Substitutions in a nanobody against a bacterial UPF0033 domain-containing protein

Target, a bacterial UPF0033 domain-containing protein: MSQTDKPTLSLDLRGEHCPYNAIATLETLATMQPGERLEVVTDCSQSVHGIPEDTQRQGYKCLAVEQHGALFRFLIEVPLES

Starting nanobody binder, numbered sequentially along the chain: QVQLQESGGGLVQPGGSLRLSCAASGFTSVLFAMSWVRQAPGEGREWVSGIRWRIGSADYADSVKGRFTIARDNVKNTLYLLMDSLKSDDTAVYYCAKSLAGLSWRNLSYFDSWGQGTQVTVSS

Structure prediction before any mutation:
């Protein structure tokens, strides 16, 4: 993955439990503009499936799902409309 | 509609204590954070302390660590700031502010709701 991809906004959800991680992710994405990217960091293993599923169901693009030890990182894009 | 109303400010001597309250209502977010932000005369706004509402995790600016305590009451939806060992440098208008949980609370642009402020004056 290119390190030059910068998120527009970063969301640190370490210490939060599922399903709250997915809810907070969706609430944050709803405040963002088309083309913007949200980085999410969690430490709940259920989020590795839940966040991509819930965000994709709502029409967002899940660009990356990474695991770094006990941490999970997600990059999610608000799609362009046209 | 989110509504935040601060109270508890006043005039106090150096070394004194005050407790600020912020009554909160109208939140639509499941996860949110609340902060105290202050503005001294002639200065910009300075983040003082914040708490993640659900988990109770709190943080403080270095200038107030050990002297101020942030707390919340989930039943009354009220945020508190317990201020001890007050100094003249603590003189400011204190604002209660709300953001989504997980955003950096030291970036003041992330706060989407603000109270009207309550004046704290520490006179020498």
């Amino acid at each position: 993955m290119s390190q030059t991809d910068k998120p527009t906004l970063s969301l640190d959800l370490r210490g939060e439990h599922c399903p709250y991680n997915a809810i907070a992710t969706l609430e944050t994405l709803a405040t963002m503009q088309p083309g913007e990217r949200l980085e999410v960091v969690t430490d709940c293993s259920q989020s590795v499936h839940g966040i991509p599923e819930d965000t994709q169901r709502q029409g967002y693009k899940c660009l990356a799902v990474e695991q770094h030890g006990a941490l999970f990182r997600f990059l999610i894009e608000v799609p362009l409309e046209s | 509609q989110v509504q935040l109303q601060e109270s508890g400010g006043g005039l106090v001597q150096p070394g004194g204590s005050l407790r600020l309250s912020c009554a909160a209502s109208g939140f639509t977010s499941v996860l949110f954070a609340m902060s105290w932000v202050r503005q001294a005369p002639g200065e910009g706004r300075e983040w003082v302390s914040g708490i993640r509402w659900r988990i109770g995790s709190a943080d403080y600016a270095d200038s107030v660590k050990g002297r101020f305590t942030i707390a919340r009451d989930n039943v009354k939806n009220t945020l508190y700031l317990l201020m001890d060992s007050l100094k003249s440098d603590d003189t400011a208008v204190y604002y209660c502010a709300k953001s989504l949980a997980g955003l950096s609370w030291r970036n003041l642009s992330y706060f989407d709701s603000w109270g009207q402020g309550t004046q704290v004056t520490v006179s020498s």

All structures and outcomes here are computed predictions rather than measurements, and real binding may differ.

1. Binder S29 in CDR1 grazes target E27, while R54 in CDR2 forms a salt bridge with target E16 and rests against Y20. Does combining S29->R and R54->K improve, impair or maintain binding? It is predicted to impair it, so the start remains the working design. The variant cannot be placed reliably on the target. Lysine keeps the charge but may miss arginine's flat surface against Y20, though either substitution could be responsible.

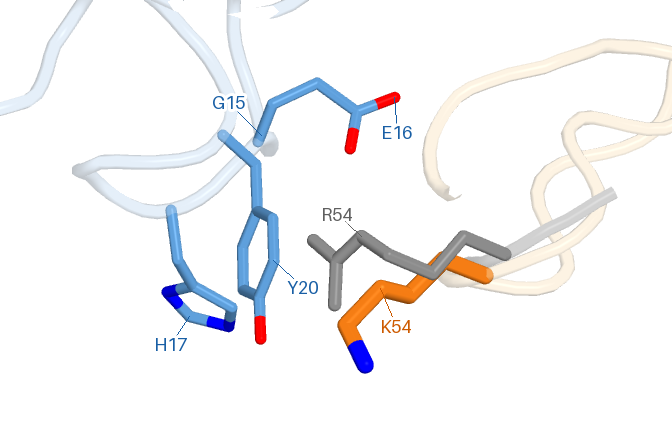
R54->K near target G15, E16, H17 and Y20, with the old side chain gray, the new one orange and target residues blue. Here and below, any dashes link polar atoms that lie close in one sampled model; the description keeps to bonds found in a majority of the models.

2. Binder S104 in CDR3 has no steady target contact. How does S104->N change affinity? It raises predicted affinity, and N104 joins the working design. The asparagine only brushes target S10, too little to explain the gain.

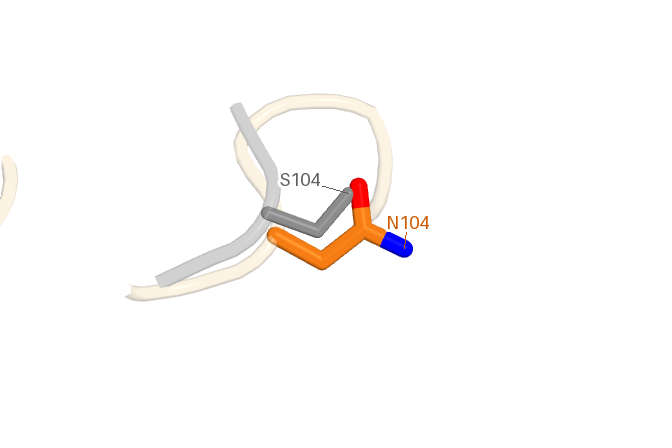
S104->N, with no target residue close enough to draw.

3. Binder I55 in CDR2 lies against target G15. If only tighter binders are worth making, does I55->R qualify? It doesn't; predicted binding falls sharply, with no dependable pose. Glycine leaves the target backbone exposed, and a compact hydrophobic side chain probably fits there better than a long, charged one.

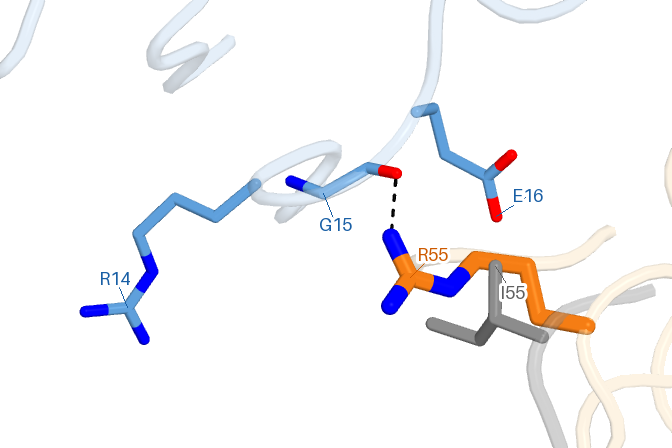
I55->R beside target R14, G15 and E16.

4. Binder L31 in CDR1 nestles among target E16, Y20 and A24, and L100 in CDR3 meets target T28. What is the verdict on L31->E with L100->A? Strongly detrimental in the prediction, which leaves the new contacts unresolved. Glutamate may bury a negative charge near E16, and alanine may fall short of T28, but this step cannot separate the effects.

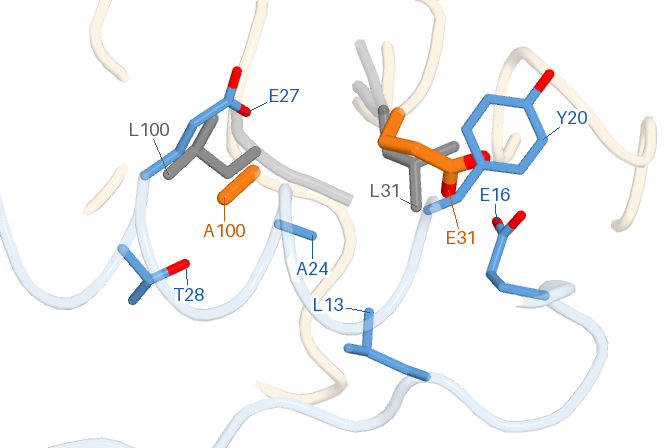
L31->E and L100->A laid onto the earlier design's pose, near target E16, Y20, A24 and T28.

5. Would L31->R alone, replacing the leucine against target E16, Y20 and A24, count as affinity maturation? No, it greatly erodes modelled affinity, and no convincing complex emerges. Although arginine could in principle pair with E16, this patch of helix seems to prefer a nonpolar partner of leucine's size.

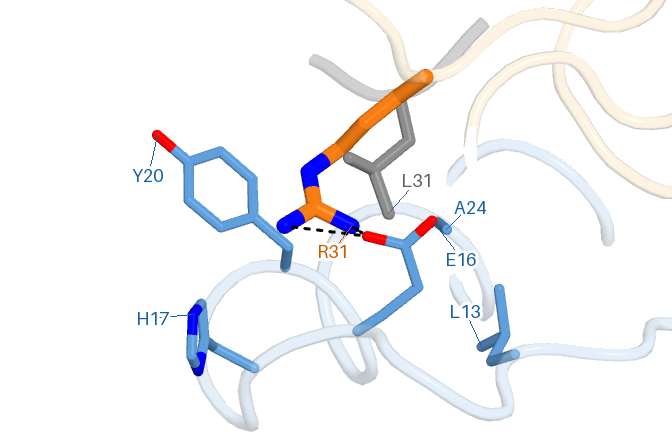
L31->R among target L13, E16, H17, Y20 and A24.

6. Binder R52 in CDR2 hydrogen-bonds to the target's D12 backbone and forms a salt bridge with E16, while Y110 in CDR3 leans on target L9. Does the variant with R52->S and Y110->Q bind more tightly than the working design? No, it is expected to bind far less tightly. Its placement is uncertain. Serine is probably too short to span D12 and E16, and glutamine may cover L9 poorly; either or both could matter.

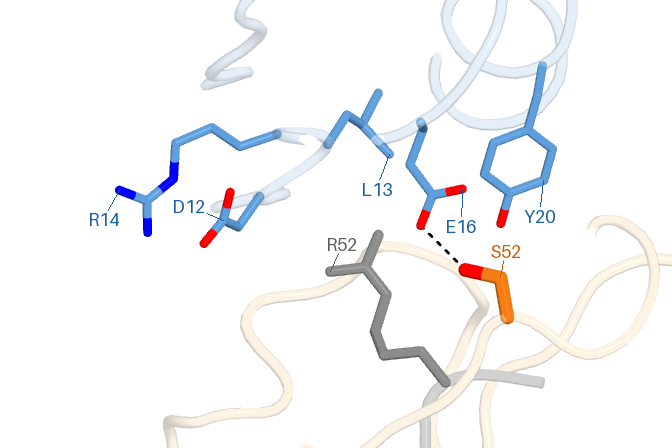
R52->S near target D12, R14 and E16.

7. Binder V30 in CDR1 touches target Y20 and I23, and its backbone hydrogen-bonds to target E27. Is V30->G likely to improve, impair or maintain binding? The prediction is a severe impairment, without a trustworthy pose. Glycine removes the side chain and frees the backbone, which may loosen the loop that presents binder L31.

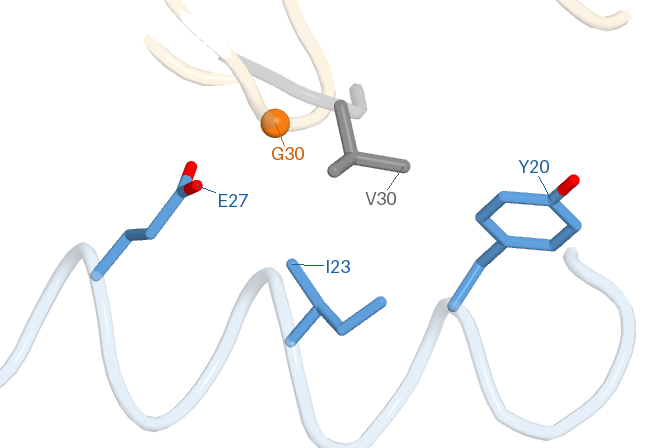
V30->G beside target Y20, I23 and E27.

8. Binder S29 skims target E27, and Y110 sits against target L9. How do S29->M and Y110->L together change affinity? They lower computed affinity, and the new contacts cannot be assigned. Leucine may not reproduce the broad face that tyrosine offers L9, but the bulkier residue at position 29 could equally be the cause.

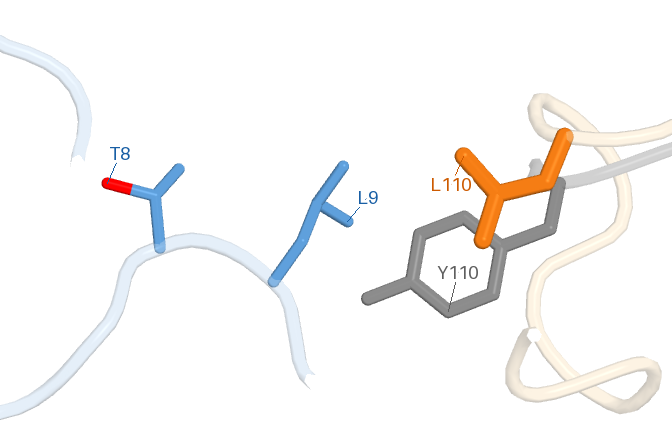
Y110->L next to target T8 and L9.

9. Binder L31 contacts target E16, Y20 and A24, and L100 contacts target T28. On a budget reserved for improved binders, does L31->G with L100->F make the cut? It doesn't; expected binding drops steeply, and the nanobody finds no clear seat. Glycine plausibly leaves a hole against the helix while phenylalanine crowds T28, though neither is tested alone.

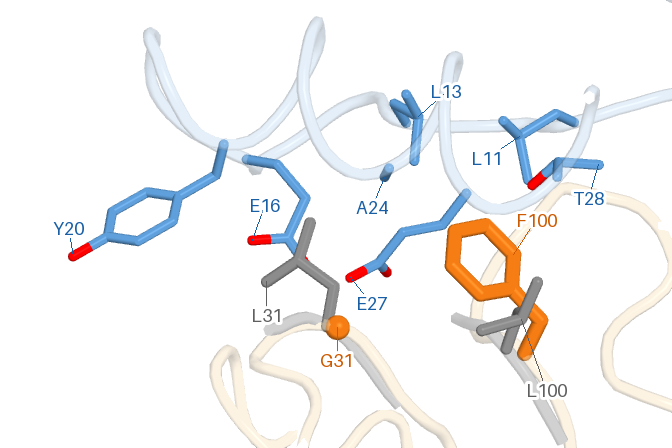
L31->G and L100->F overlaid on the earlier design's pose, near target E16, Y20, A24 and T28.

10. Binder G102 in CDR3 shares a backbone-to-backbone hydrogen bond with D12, on a target strand. What is the verdict on G102->R? Highly detrimental to predicted binding, with no reliable arrangement of the two chains. Such close backbone pairing probably leaves little room for a large side chain.

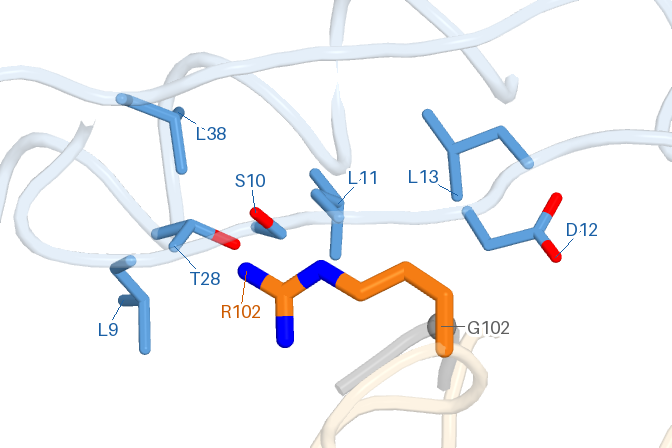
G102->R laid onto the earlier design's pose, near target S10, L11, D12 and L13.

11. Neither binder A33 in CDR1 nor A58 in CDR2 keeps in contact with the target. Would A33->S with A58->T mature affinity? Yes, predicted affinity rises greatly, and both enter the working design. Neither new residue makes a steady target contact. Elsewhere, binder L31 gains packing against target I23 and loses it against E16, while binder V30 leaves target Y20. The added hydroxyl groups may reposition the loops, but the contacts do not settle the cause or which substitution matters.

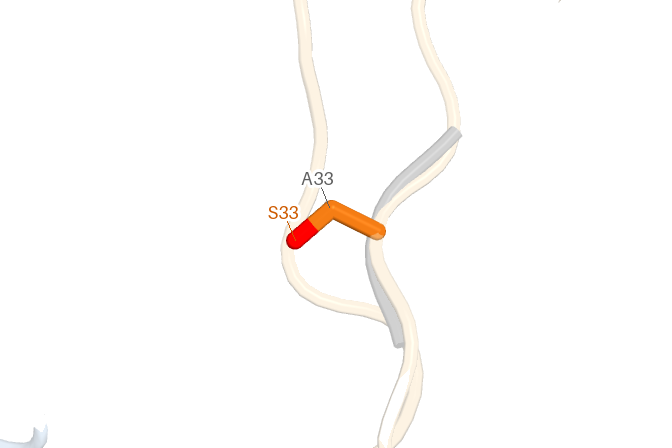
A33->S, with no target residue near enough to show.

12. Binder V30 now has no lasting contact with the target. Does the V30->N variant bind more tightly than the working design? Yes, more tightly as modelled, and N30 is carried forward. It has no lasting target contact either, so contacts do not explain the result. Asparagine may suit the loop's shape or exposure without making it as flexible as glycine does.

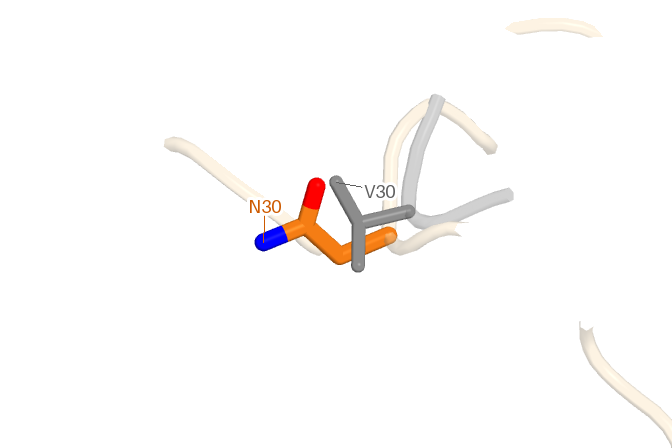
V30->N, with no target residue within drawing range.

13. Binder R52 links the target's D12 backbone and E16 side chain. Should R52->K improve, impair or maintain binding? It is expected to impair it, so arginine stays. Lysine makes only glancing contact with target D12 and R14, losing both the hydrogen bond and the salt bridge, and binder R54 stops packing against E16. Charge alone seems insufficient: arginine's branched tip can probably reach two partners where lysine's single amine cannot.

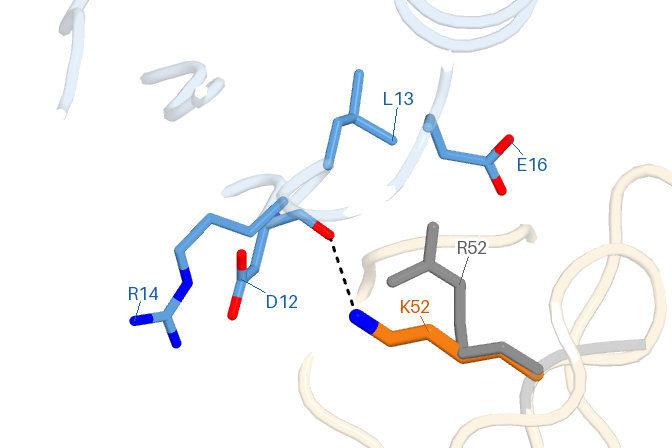
R52->K beside target D12, L13, R14 and E16.

14. Binder G102 still pairs with the backbone of target D12. How does G102->R change affinity in the present working design? It lowers predicted affinity drastically, again without a credible pose. The substitutions adopted since step 10 apparently make no room for arginine.

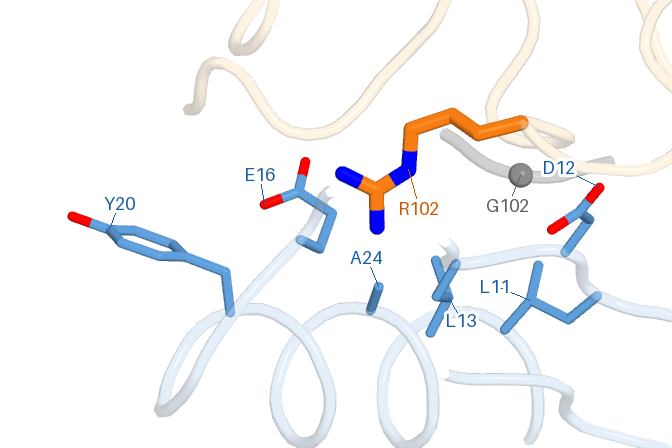
G102->R superposed on the earlier design's pose, near target L11, D12, L13 and E16.

15. Binder I55 now rests on target G15 and E16, and G102 bonds to the target's D12 backbone. If only gains earn a place, does I55->L with G102->P qualify? It doesn't; computed binding is far weaker, and the interface is undefined. Proline lacks a backbone amide hydrogen and restricts the loop, so it may disrupt the pairing with D12. Leucine's different branching could also contribute.

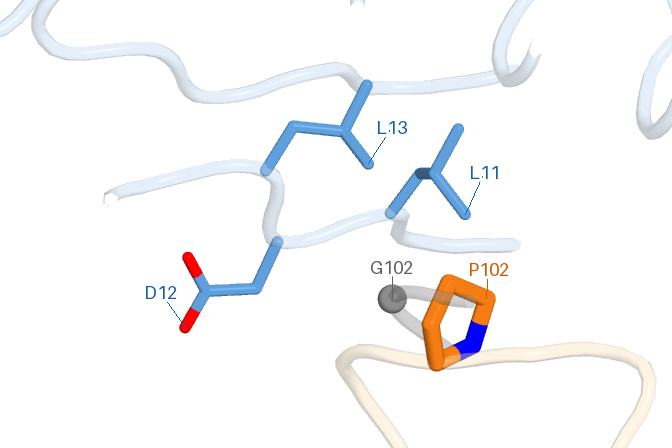
G102->P laid onto the earlier design's pose, beside target L11, D12 and L13.

16. Binder R52 holds its hydrogen bond to target D12 and its salt bridge to E16. What is the verdict on R52->L? Severely detrimental to modelled binding, so the working design stands. No pose is secure enough to inspect, but leucine's side chain can form neither interaction, which likely accounts for the loss.

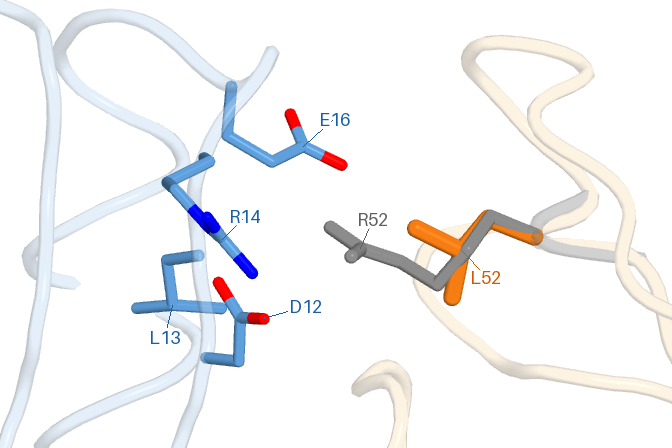
R52->L near target D12, L13, R14 and E16.

The best design overall comes from step 12 and carries V30->N, A33->S, A58->T and S104->N. It is predicted to bind far better than the start, with moderate confidence in its interface.

Its sequence is: QVQLQESGGGLVQPGGSLRLSCAASGFTSNLFSMSWVRQAPGEGREWVSGIRWRIGSTDYADSVKGRFTIARDNVKNTLYLLMDSLKSDDTAVYYCAKSLAGLNWRNLSYFDSWGQGTQVTVSS

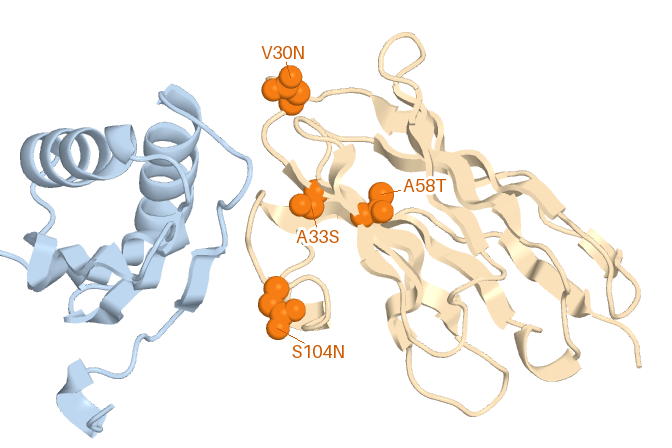
The whole final complex, with the target pale blue, the binder pale orange and side chains that differ from the start as orange spheres.

Against this target, the predictions favor hydrophobic packing around a few precise polar contacts. On the target helix, they favor leucine at binder position 31, against Y20, I23 and A24. They favor arginine at 52 to join the target's D12 backbone and E16, a compact hydrophobic residue such as isoleucine at 55 over target G15 and E16, and glycine at 102 for backbone pairing with D12.

The rest of the modelled interface has weaker support. Binder R54 meets target E16 and Y20, binder L100 meets target T28, and binder Y110 meets target L9, but each is varied only alongside another substitution. Binder L103, on target L9 and L11, is never varied.

The predictions disfavor charge at binder position 31, glycine at 30, arginine at 55 or 102, and even the conservative swap to lysine at 52. They favor keeping the contact residues intact and placing small polar side chains around them, as with N30, N104 and the S33 and T58 pair.